# Fitting a helical minibinder to a bacterial LysM protein

A surface that mixes oily and charged side chains poses a chemical problem: a binder must shield the oily ones from water without stranding charges or crowding its partner. The target here, the bacterial peptidoglycan-binding protein LysM, offers such a surface across loops, strands and helices. The binder has 90 residues and two helices.

Target sequence: MFPTLDIQQPRPFDLVGSTILIAGNAAGFEGTLSITVSEGHDEVTGIASVGSLGLRQFQASIYIPDATAFQLTRIFVTIADDTGNENGPSVVIPVLFGPRILAGYSGWQPYTVRAGDTLTGIAQSQYGNADFQPIADANQNTLANPDLIFPGQILRIPRNDI

Starting binder: MKLSKKERREFIEELEKLAGEYEEKADEIEKEFGEMMERLEEKFKKSNKGDREELIEEREEYEEEFKKKLDRIEEFFLSRIDELIKKAKQ

Predicted complex (target, then binder):
């Protein structure tokens, strides 16, 4: 099995918000890929957990804090296998930063927590899988513990298509 | 200054349409390049040492042409997207 990067989301020129959802089928050195979101002057970095001995379907997200002050409408998501001191493969995906294009654009929708909800259950209903990390990332100012959500609490649910 | 929900949806739909057109064109260019590379690989299998320098130059030519074609369609679609964004900000 050889490392490859098949990035399925975001697509080139997708409209994205402050939490960018990333998905694909990939492998990397020690099961790790780097993620960089940049407009050229400023950048935000993160990592993704992927396959190490073979390709594995993965999800990740990267959060752009309000203080990061991205000013351009086009930004670049770079996903790379570059943590092992080798020139591994990389993919650069141009995307459109919605907050700079549409007034009031957030890239998330509000969800009111109901009795019996868990982040895992909400992720399953919203995304079709149990990976709640995008929700946790988008609510990190109000959600110190993913296991502690309460009825009536309003969560930001990231979506790339709004 | 703020678009209505209907106007916002229409703007997003138009962006998605442009992105889809870009991807379709890029896929066509990648398929064409892949077919050319397969032909070159077969020539390499049949080549002697003298022919290989010529085949390497041919490969570099195709790679450069491929990069230029992708750059051109990216620039074209970026221009169309920039026009759409400019309209949305007015």
């Amino acid at each position: 099995m050889f490392p490859t990067l098949d990035i399925q989301q975001p697509r080139p020129f997708d409209l994205v918000g402050s939490t960018i959802l990333i998905a694909g089928n990939a492998a990397g050195f020690e099961g790790t890929l780097s993620i960089t979101v940049s407009e050229g002057h400023d950048e935000v970095t993160g990592i993704a957990s992927v396959g190490s001995l073979g390709l594995r379907q993965f999800q990740a997200s990267i959060y752009i804090p309000d203080a990061t002050a991205f000013q351009l409408t086009r930004i670049f998501v770079t996903i790379a296998d570059d943590t092992g001191n080798e020139n591994g493969p990389s993919v650069v995906i141009p995307v459109l930063f919605g907050p700079r294009i549409l007034a009031g654009y957030s890239g998330w929708q509000p969800y009111t927590v109901r009795a019996g909800d868990t982040l895992t259950g909400i992720a399953q209903s919203q995304y079709g899988n149990a990976d709640f990390q995008p929700i946790a990332d988008a609510n990190q100012n109000t959600l110190a513990n993913p296991d502690l959500i309460f009825p009536g609490q309003i969560l930001r649910i990231p979506r790339n298509d709004i | 200054m703020k678009l209505s929900k209907k106007e916002r949806r229409e703007f997003i739909e138009e962006l998605e349409k442009l992105a889809g057109e870009y991807e379709e064109k890029a896929d066509e260019i990648e398929k064409e390049f892949g077919e050319m590379m397969e032909r070159l690989e077969e020539k390499f299998k049949k080549s002697n040492k003298g022919d290989r320098e010529e085949l390497i130059e041919e490969r570099e030519e195709y790679e450069e042409e491929f990069k230029k074609k992708l750059d051109r369609i990216e620039e074209f679609f970026l221009s169309r997207i920039d026009e759409l964004i400019k309209k949305a900000k007015q």

All structures and binding effects are predictions from computer models, not measurements. Each mutant edits the parent sequence, meaning the best binder so far.

## Mutant 1

Problem: Binder E13, in the first helix, has no lasting contact with the target. Say whether E13R raises predicted binding.

Solution: It does. The arginine finds no lasting partner either, and binder R8 loses target Y105, so the contacts leave the gain unexplained. E13R enters the parent sequence.

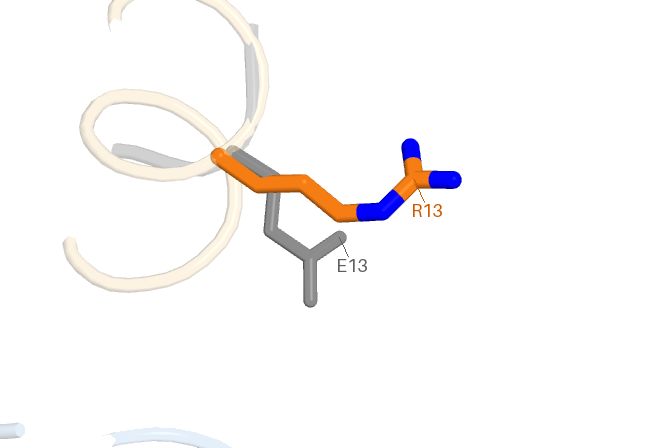
E13R, with the old binder overlaid on the new pose, has no target residue near enough to draw; close-ups show old side chains gray, new ones orange and target residues blue. The close-ups each come from a single predicted structure, whose polar contacts are dashed; the text follows the consensus of the predictions, so the two can differ.

## Mutant 2

Problem: Binder E16 sits near the like-charged target D14, Y22 rests against target P12 and F13, and L78, in the second helix, meets target F13 and R74. Do E16T, Y22F and L78Y together reduce predicted binding?

Solution: No, it holds. T16 reaches target Q140 and N141, both new rings keep their predecessors' partners, and binder D82 gains a salt bridge to target R74. Gains and costs may cancel. The parent sequence stays.

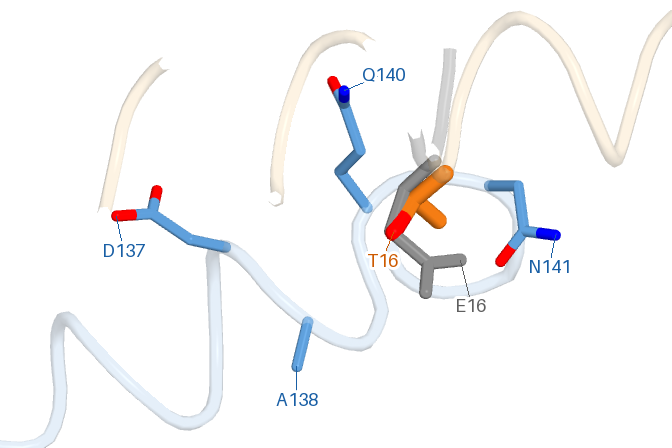
E16T is shown with target D137, A138, Q140 and N141.

## Mutant 3

Problem: Y22K replaces the binder ring lying against target P12 and F13. Is predicted binding stronger or weaker?

Solution: Weaker. Lysine holds neither partner, and binder L15 loses target L15. A flexible, charged chain is probably a poor cover for these nonpolar rings. The edit is dropped.

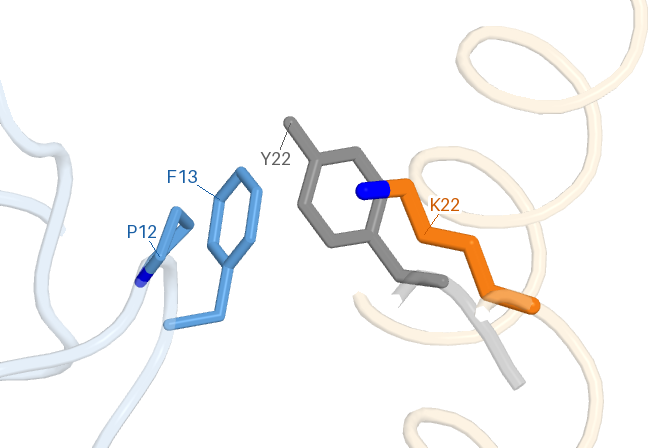
Y22K is shown with target P12 and F13.

## Mutant 4

Problem: The binder's terminal M1 touches target I101, and its second-helix I81 touches target F13 and L96. Determine whether the M1I, I81R mutant retains, exceeds or falls short of the parent sequence's predicted binding.

Solution: It falls short. I1 only grazes the target. R81 keeps target L96 and hydrogen-bonds to target T73, but both it and binder L78 lose target F13. Charge in this oily patch may cost more than the new contacts repay, though the edits are not tested separately. Neither is kept.

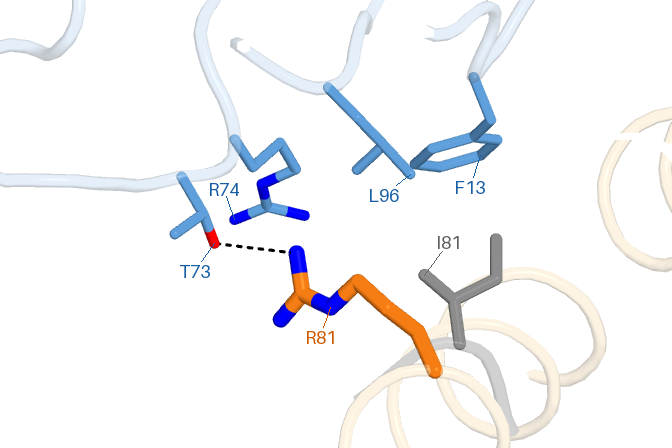
I81R is shown with target F13, T73, R74 and L96.

## Mutant 5

Problem: Binder E16 still lies near target D14, while E41 has no regular target partner. Say whether E16T with E41N raises predicted binding.

Solution: It does. T16 again meets target Q140 and N141, and the bridge from binder D82 to target R74 returns. N41 stays off the interface. Relief of charge repulsion is a plausible reason, although E16T is never tested alone. Both edits carry forward.

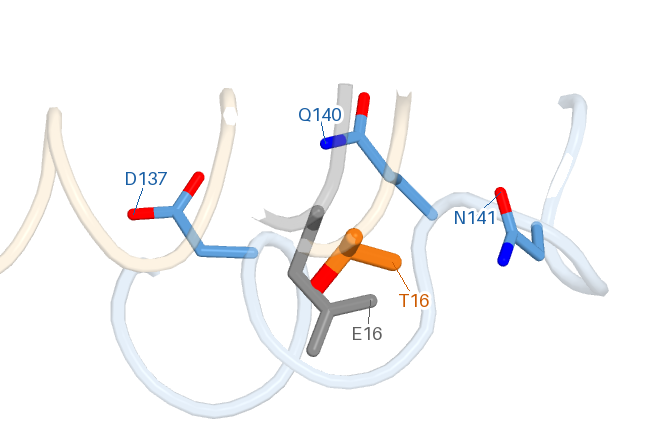
E16T is shown with target D137, Q140 and N141.

## Mutant 6

Problem: Binder L78 touches target F13 and R74, while E24 and K89 have no stable target contacts in the parent sequence. Do E24V, L78Y and K89Y reduce predicted binding?

Solution: No, they increase it. Y78 keeps both partners, Y89 hydrogen-bonds to the backbone of target I101, and V24 stays clear. Binder F77 gains target F13, while binder F11 and I12 lose target L15. The new hydrogen bond and extra aromatic packing may help, but no single edit can take the credit. All three carry forward.

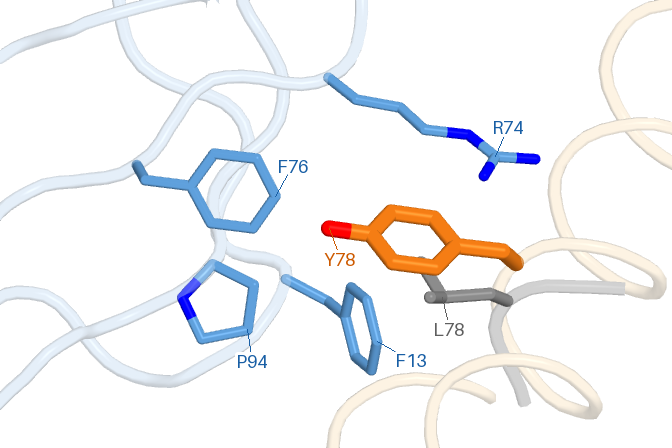
L78Y is shown with target F13, R74, F76 and P94.

## Mutant 7

Problem: Y22W enlarges the binder ring that meets target P12 and F13. Choose the word for its predicted binding: stronger or weaker?

Solution: Weaker. Tryptophan keeps both partners, but binder E23 loses target P12. The double ring may fit this spot less well, though the contacts say little. Y22 stays.

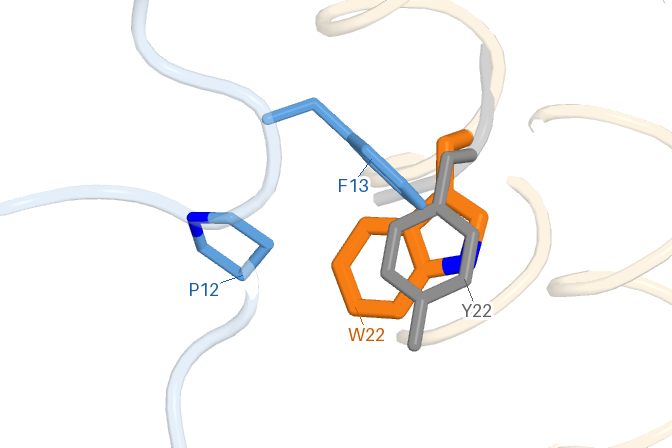
Y22W is shown with target P12 and F13.

## Mutant 8

Problem: Binder E38, in the first helix, makes no persistent target contact. Does E38D retain, exceed or fall short of the parent sequence's predicted binding?

Solution: It retains it. D38 also stays off the target, and shortening an acid there probably matters little. Binder E23 loses target P12 here too, so that loss alone is unlikely to explain mutant 7. The edit is not adopted.

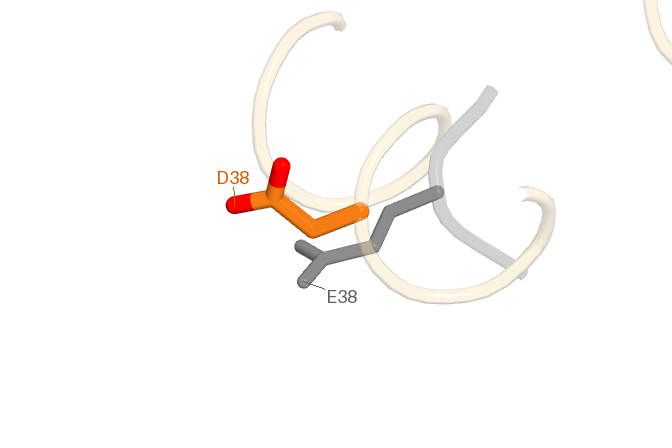
E38D is shown with no target residue close enough to draw.

## Mutant 9

Problem: Binder L15, in the first helix, nestles against target L15 and L96. Say whether L15F raises predicted binding.

Solution: It doesn't; it lowers it sharply. The ring keeps both partners and adds target F13 and D14. However, backbone hydrogen bonds from binder R13 to target Q140 and binder T16 to target N141 disappear, as does binder Y22's contact with target P12. The extra bulk probably wedges the helix out of place. The edit is dropped.

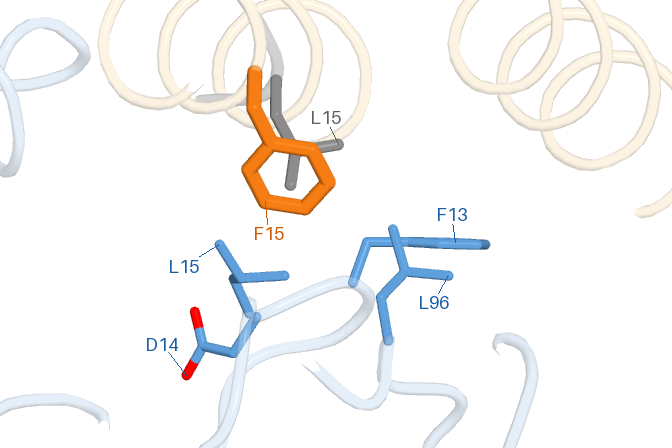
L15F is shown with target F13, D14, L15 and L96.

## Mutant 10

Problem: Binder L15 meets target L15 and L96, Y22 meets target P12 and F13, and F77 meets target F13. Do L15V, Y22I and F77L reduce predicted binding?

Solution: Yes, greatly. V15 hardly reaches its partners, and I22 and L77 touch only target F13, which binder Y78 and I81 both lose. Shrinking three side chains together probably loosens the hydrophobic core of the interface, with each one's share unknown. None is kept.

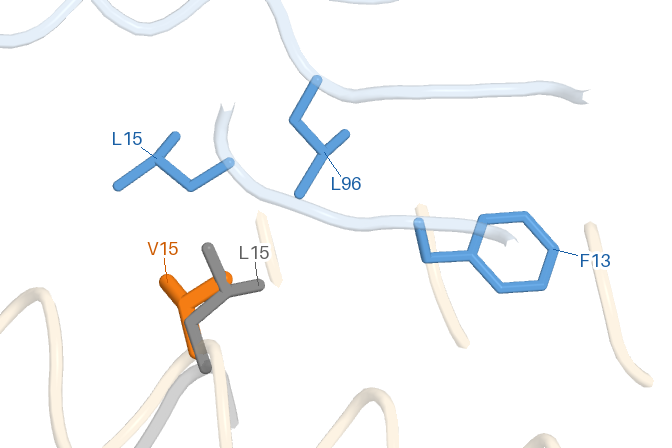
L15V is shown with target F13, L15 and L96.

## Mutant 11

Problem: Neither binder F44, in the first helix, nor D71, in the second, engages the target. With F44D and D71T, is predicted binding stronger or weaker?

Solution: Neither; it is about equal. Both positions remain off the interface, which likely explains the indifference. A salt bridge appears between binder R13 and target D137 without evident benefit. The parent sequence stays.

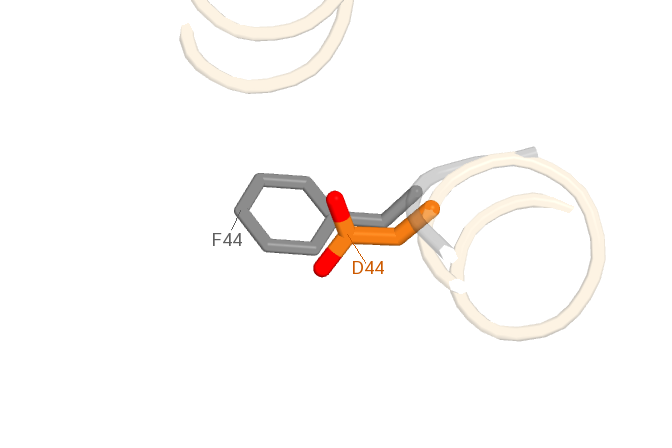
F44D is shown with no target residue near enough to draw.

## Mutant 12

Problem: Binder R8 and I12 both lean on target L102, and R8 hydrogen-bonds to the backbone of target A103. Binder Y78 touches target F13 and R74. Determine whether R8H, I12M and Y78R retain, exceed or fall short of the parent sequence's predicted binding.

Solution: They fall far short. The mutant cannot be placed reliably on the target, so its contacts are unknown. Histidine may lack arginine's reach, and R78 might repel target R74, but both ideas are conjecture. All three edits are dropped.

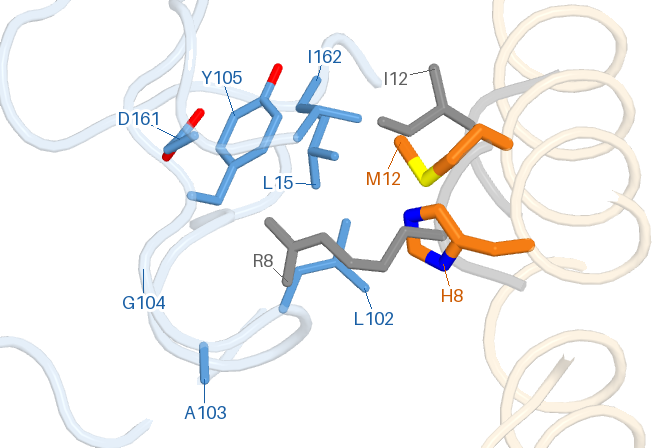
R8H and I12M are overlaid on the earlier design's pose, with target L15, L102, A103, G104, Y105, D161 and I162.

## Mutant 13

Problem: Binder T16 touches target Q140 and makes a backbone hydrogen bond with target N141. Binder Y22 covers target P12 and F13, and Y78 meets target F13 and R74. Say whether T16L, Y22V and Y78E raise predicted binding.

Solution: They don't; they lower it. The binder shifts, taking L16 to target P134 and P158. V22 keeps only target F13, and E78 merely brushes target T73. Losing two rings while making position 16 oily may favor a poorer placement. The parent sequence stays.

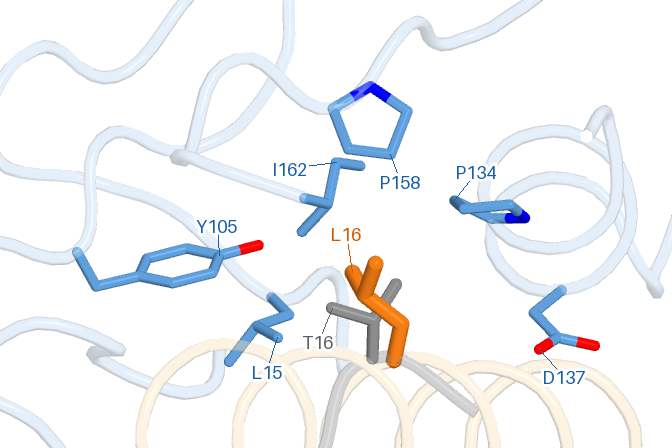
T16L is shown with the old binder overlaid on the new pose, near target L15, Y105, P134, D137, P158 and I162.

## Mutant 14

Problem: Binder R8 engages target L102 and the A103 backbone, while Y78 lies against target F13 and R74. Do R8L and Y78F reduce predicted binding?

Solution: Yes, by a large margin. F78 adds target F76, P94 and L96, but L8 trades its old partners for target I162. Binder I12 loses target L102, and the backbone hydrogen bonds to target Q140 and N141 vanish. Removing the arginine may unseat the first helix, although Y78F could contribute. Neither edit is kept.

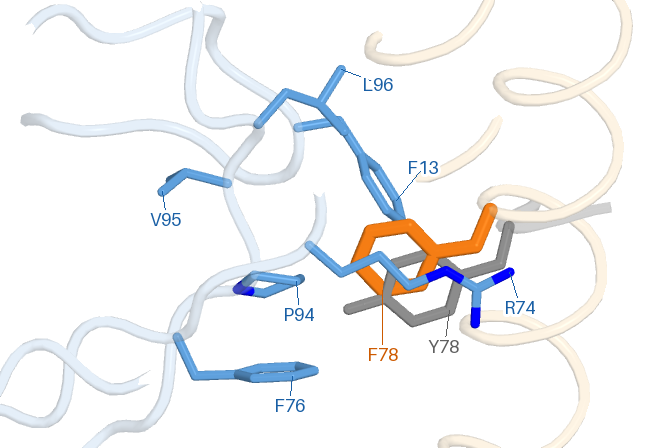
Y78F is shown with target F13, R74, F76, P94, V95 and L96.

## Mutant 15

Problem: Binder R13 now touches target D137 and makes a backbone hydrogen bond with target Q140. Binder E30 has no target partner, and F77 touches target F13. With R13A, E30K and F77Y, is predicted binding stronger or weaker?

Solution: Neither; it is about the same. A13 still touches target D137, Y77 keeps target F13, and K30 stays clear. The hydrogen bonds to target Q140 and N141 lapse, so their loss alone need not be costly. Arginine seems dispensable at position 13 in this combination. The parent sequence stays.

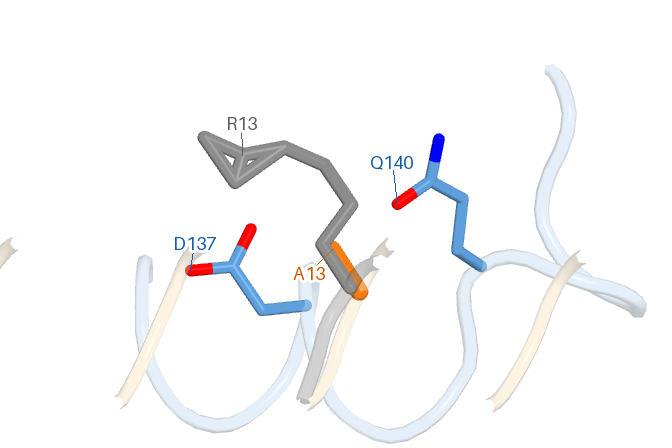
R13A is shown with target D137 and Q140.

## Mutant 16

Problem: Binder M1 grazes target A103, L15 meets target L15 and L96, and K17 lightly touches target Q140 and N141. Does the M1K, L15V, K17R mutant retain, exceed or fall short of the parent sequence's predicted binding?

Solution: It exceeds it. K1 has no lasting contact, V15 keeps target L15, and R17 skims target Q140. Elsewhere, binder K5 hydrogen-bonds to the backbone of target I162, binder I12 gains target Y105, and binder R13 forms a salt bridge with target D137. Valine may let the helix settle when the rings at 22 and 77 remain, unlike in mutant 10, but its effect is not isolated. All three edits carry forward.

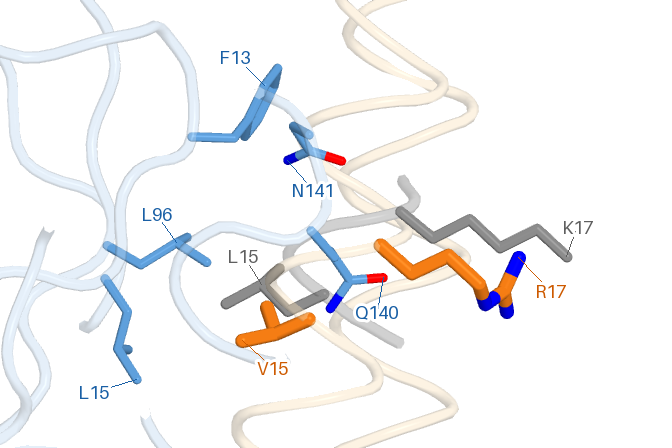
L15V and K17R are shown with target F13, L15, L96, Q140 and N141.

## What the predictions favor

Mutant 16 is the best design overall, with a confidently modelled interface and far better predicted binding than the start. It carries M1K, E13R, L15V, E16T, K17R, E24V, E41N, L78Y and K89Y.

Final binder: KKLSKKERREFIREVTRLAGEYEVKADEIEKEFGEMMERLNEKFKKSNKGDREELIEEREEYEEEFKKKLDRIEEFFYSRIDELIKKAYQ

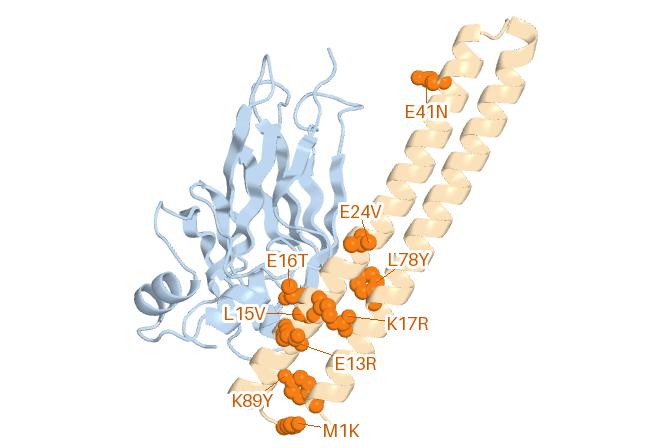
The final complex shows the target in pale blue, the binder in pale orange and side chains that differ from the start as orange spheres.

The predictions favor a hydrophobic center around target F13, built from binder A19, Y22, F77, Y78 and I81. Position 22 suits a single aromatic ring that also reaches target P12, and position 15 suits a modest aliphatic side chain against target L15. Nonpolar binder F11, I12 and I85 cover target I101 and L102.

Polar contacts surround this center. Binder R8 and Y89 hydrogen-bond to the target backbone, and small, neutral T16 meets target Q140 and N141. Binder R9 and R13 pair with target D131 and D137, while binder E23 and D82 pair with target R11 and R74.

The models disfavor phenylalanine at binder position 15 and lysine or tryptophan at 22. On evidence from combined edits only, they also discourage replacing R8, placing charge at 78 or 81, and shrinking several central side chains at once. Extra contacts appear to help little when they disturb the fit elsewhere.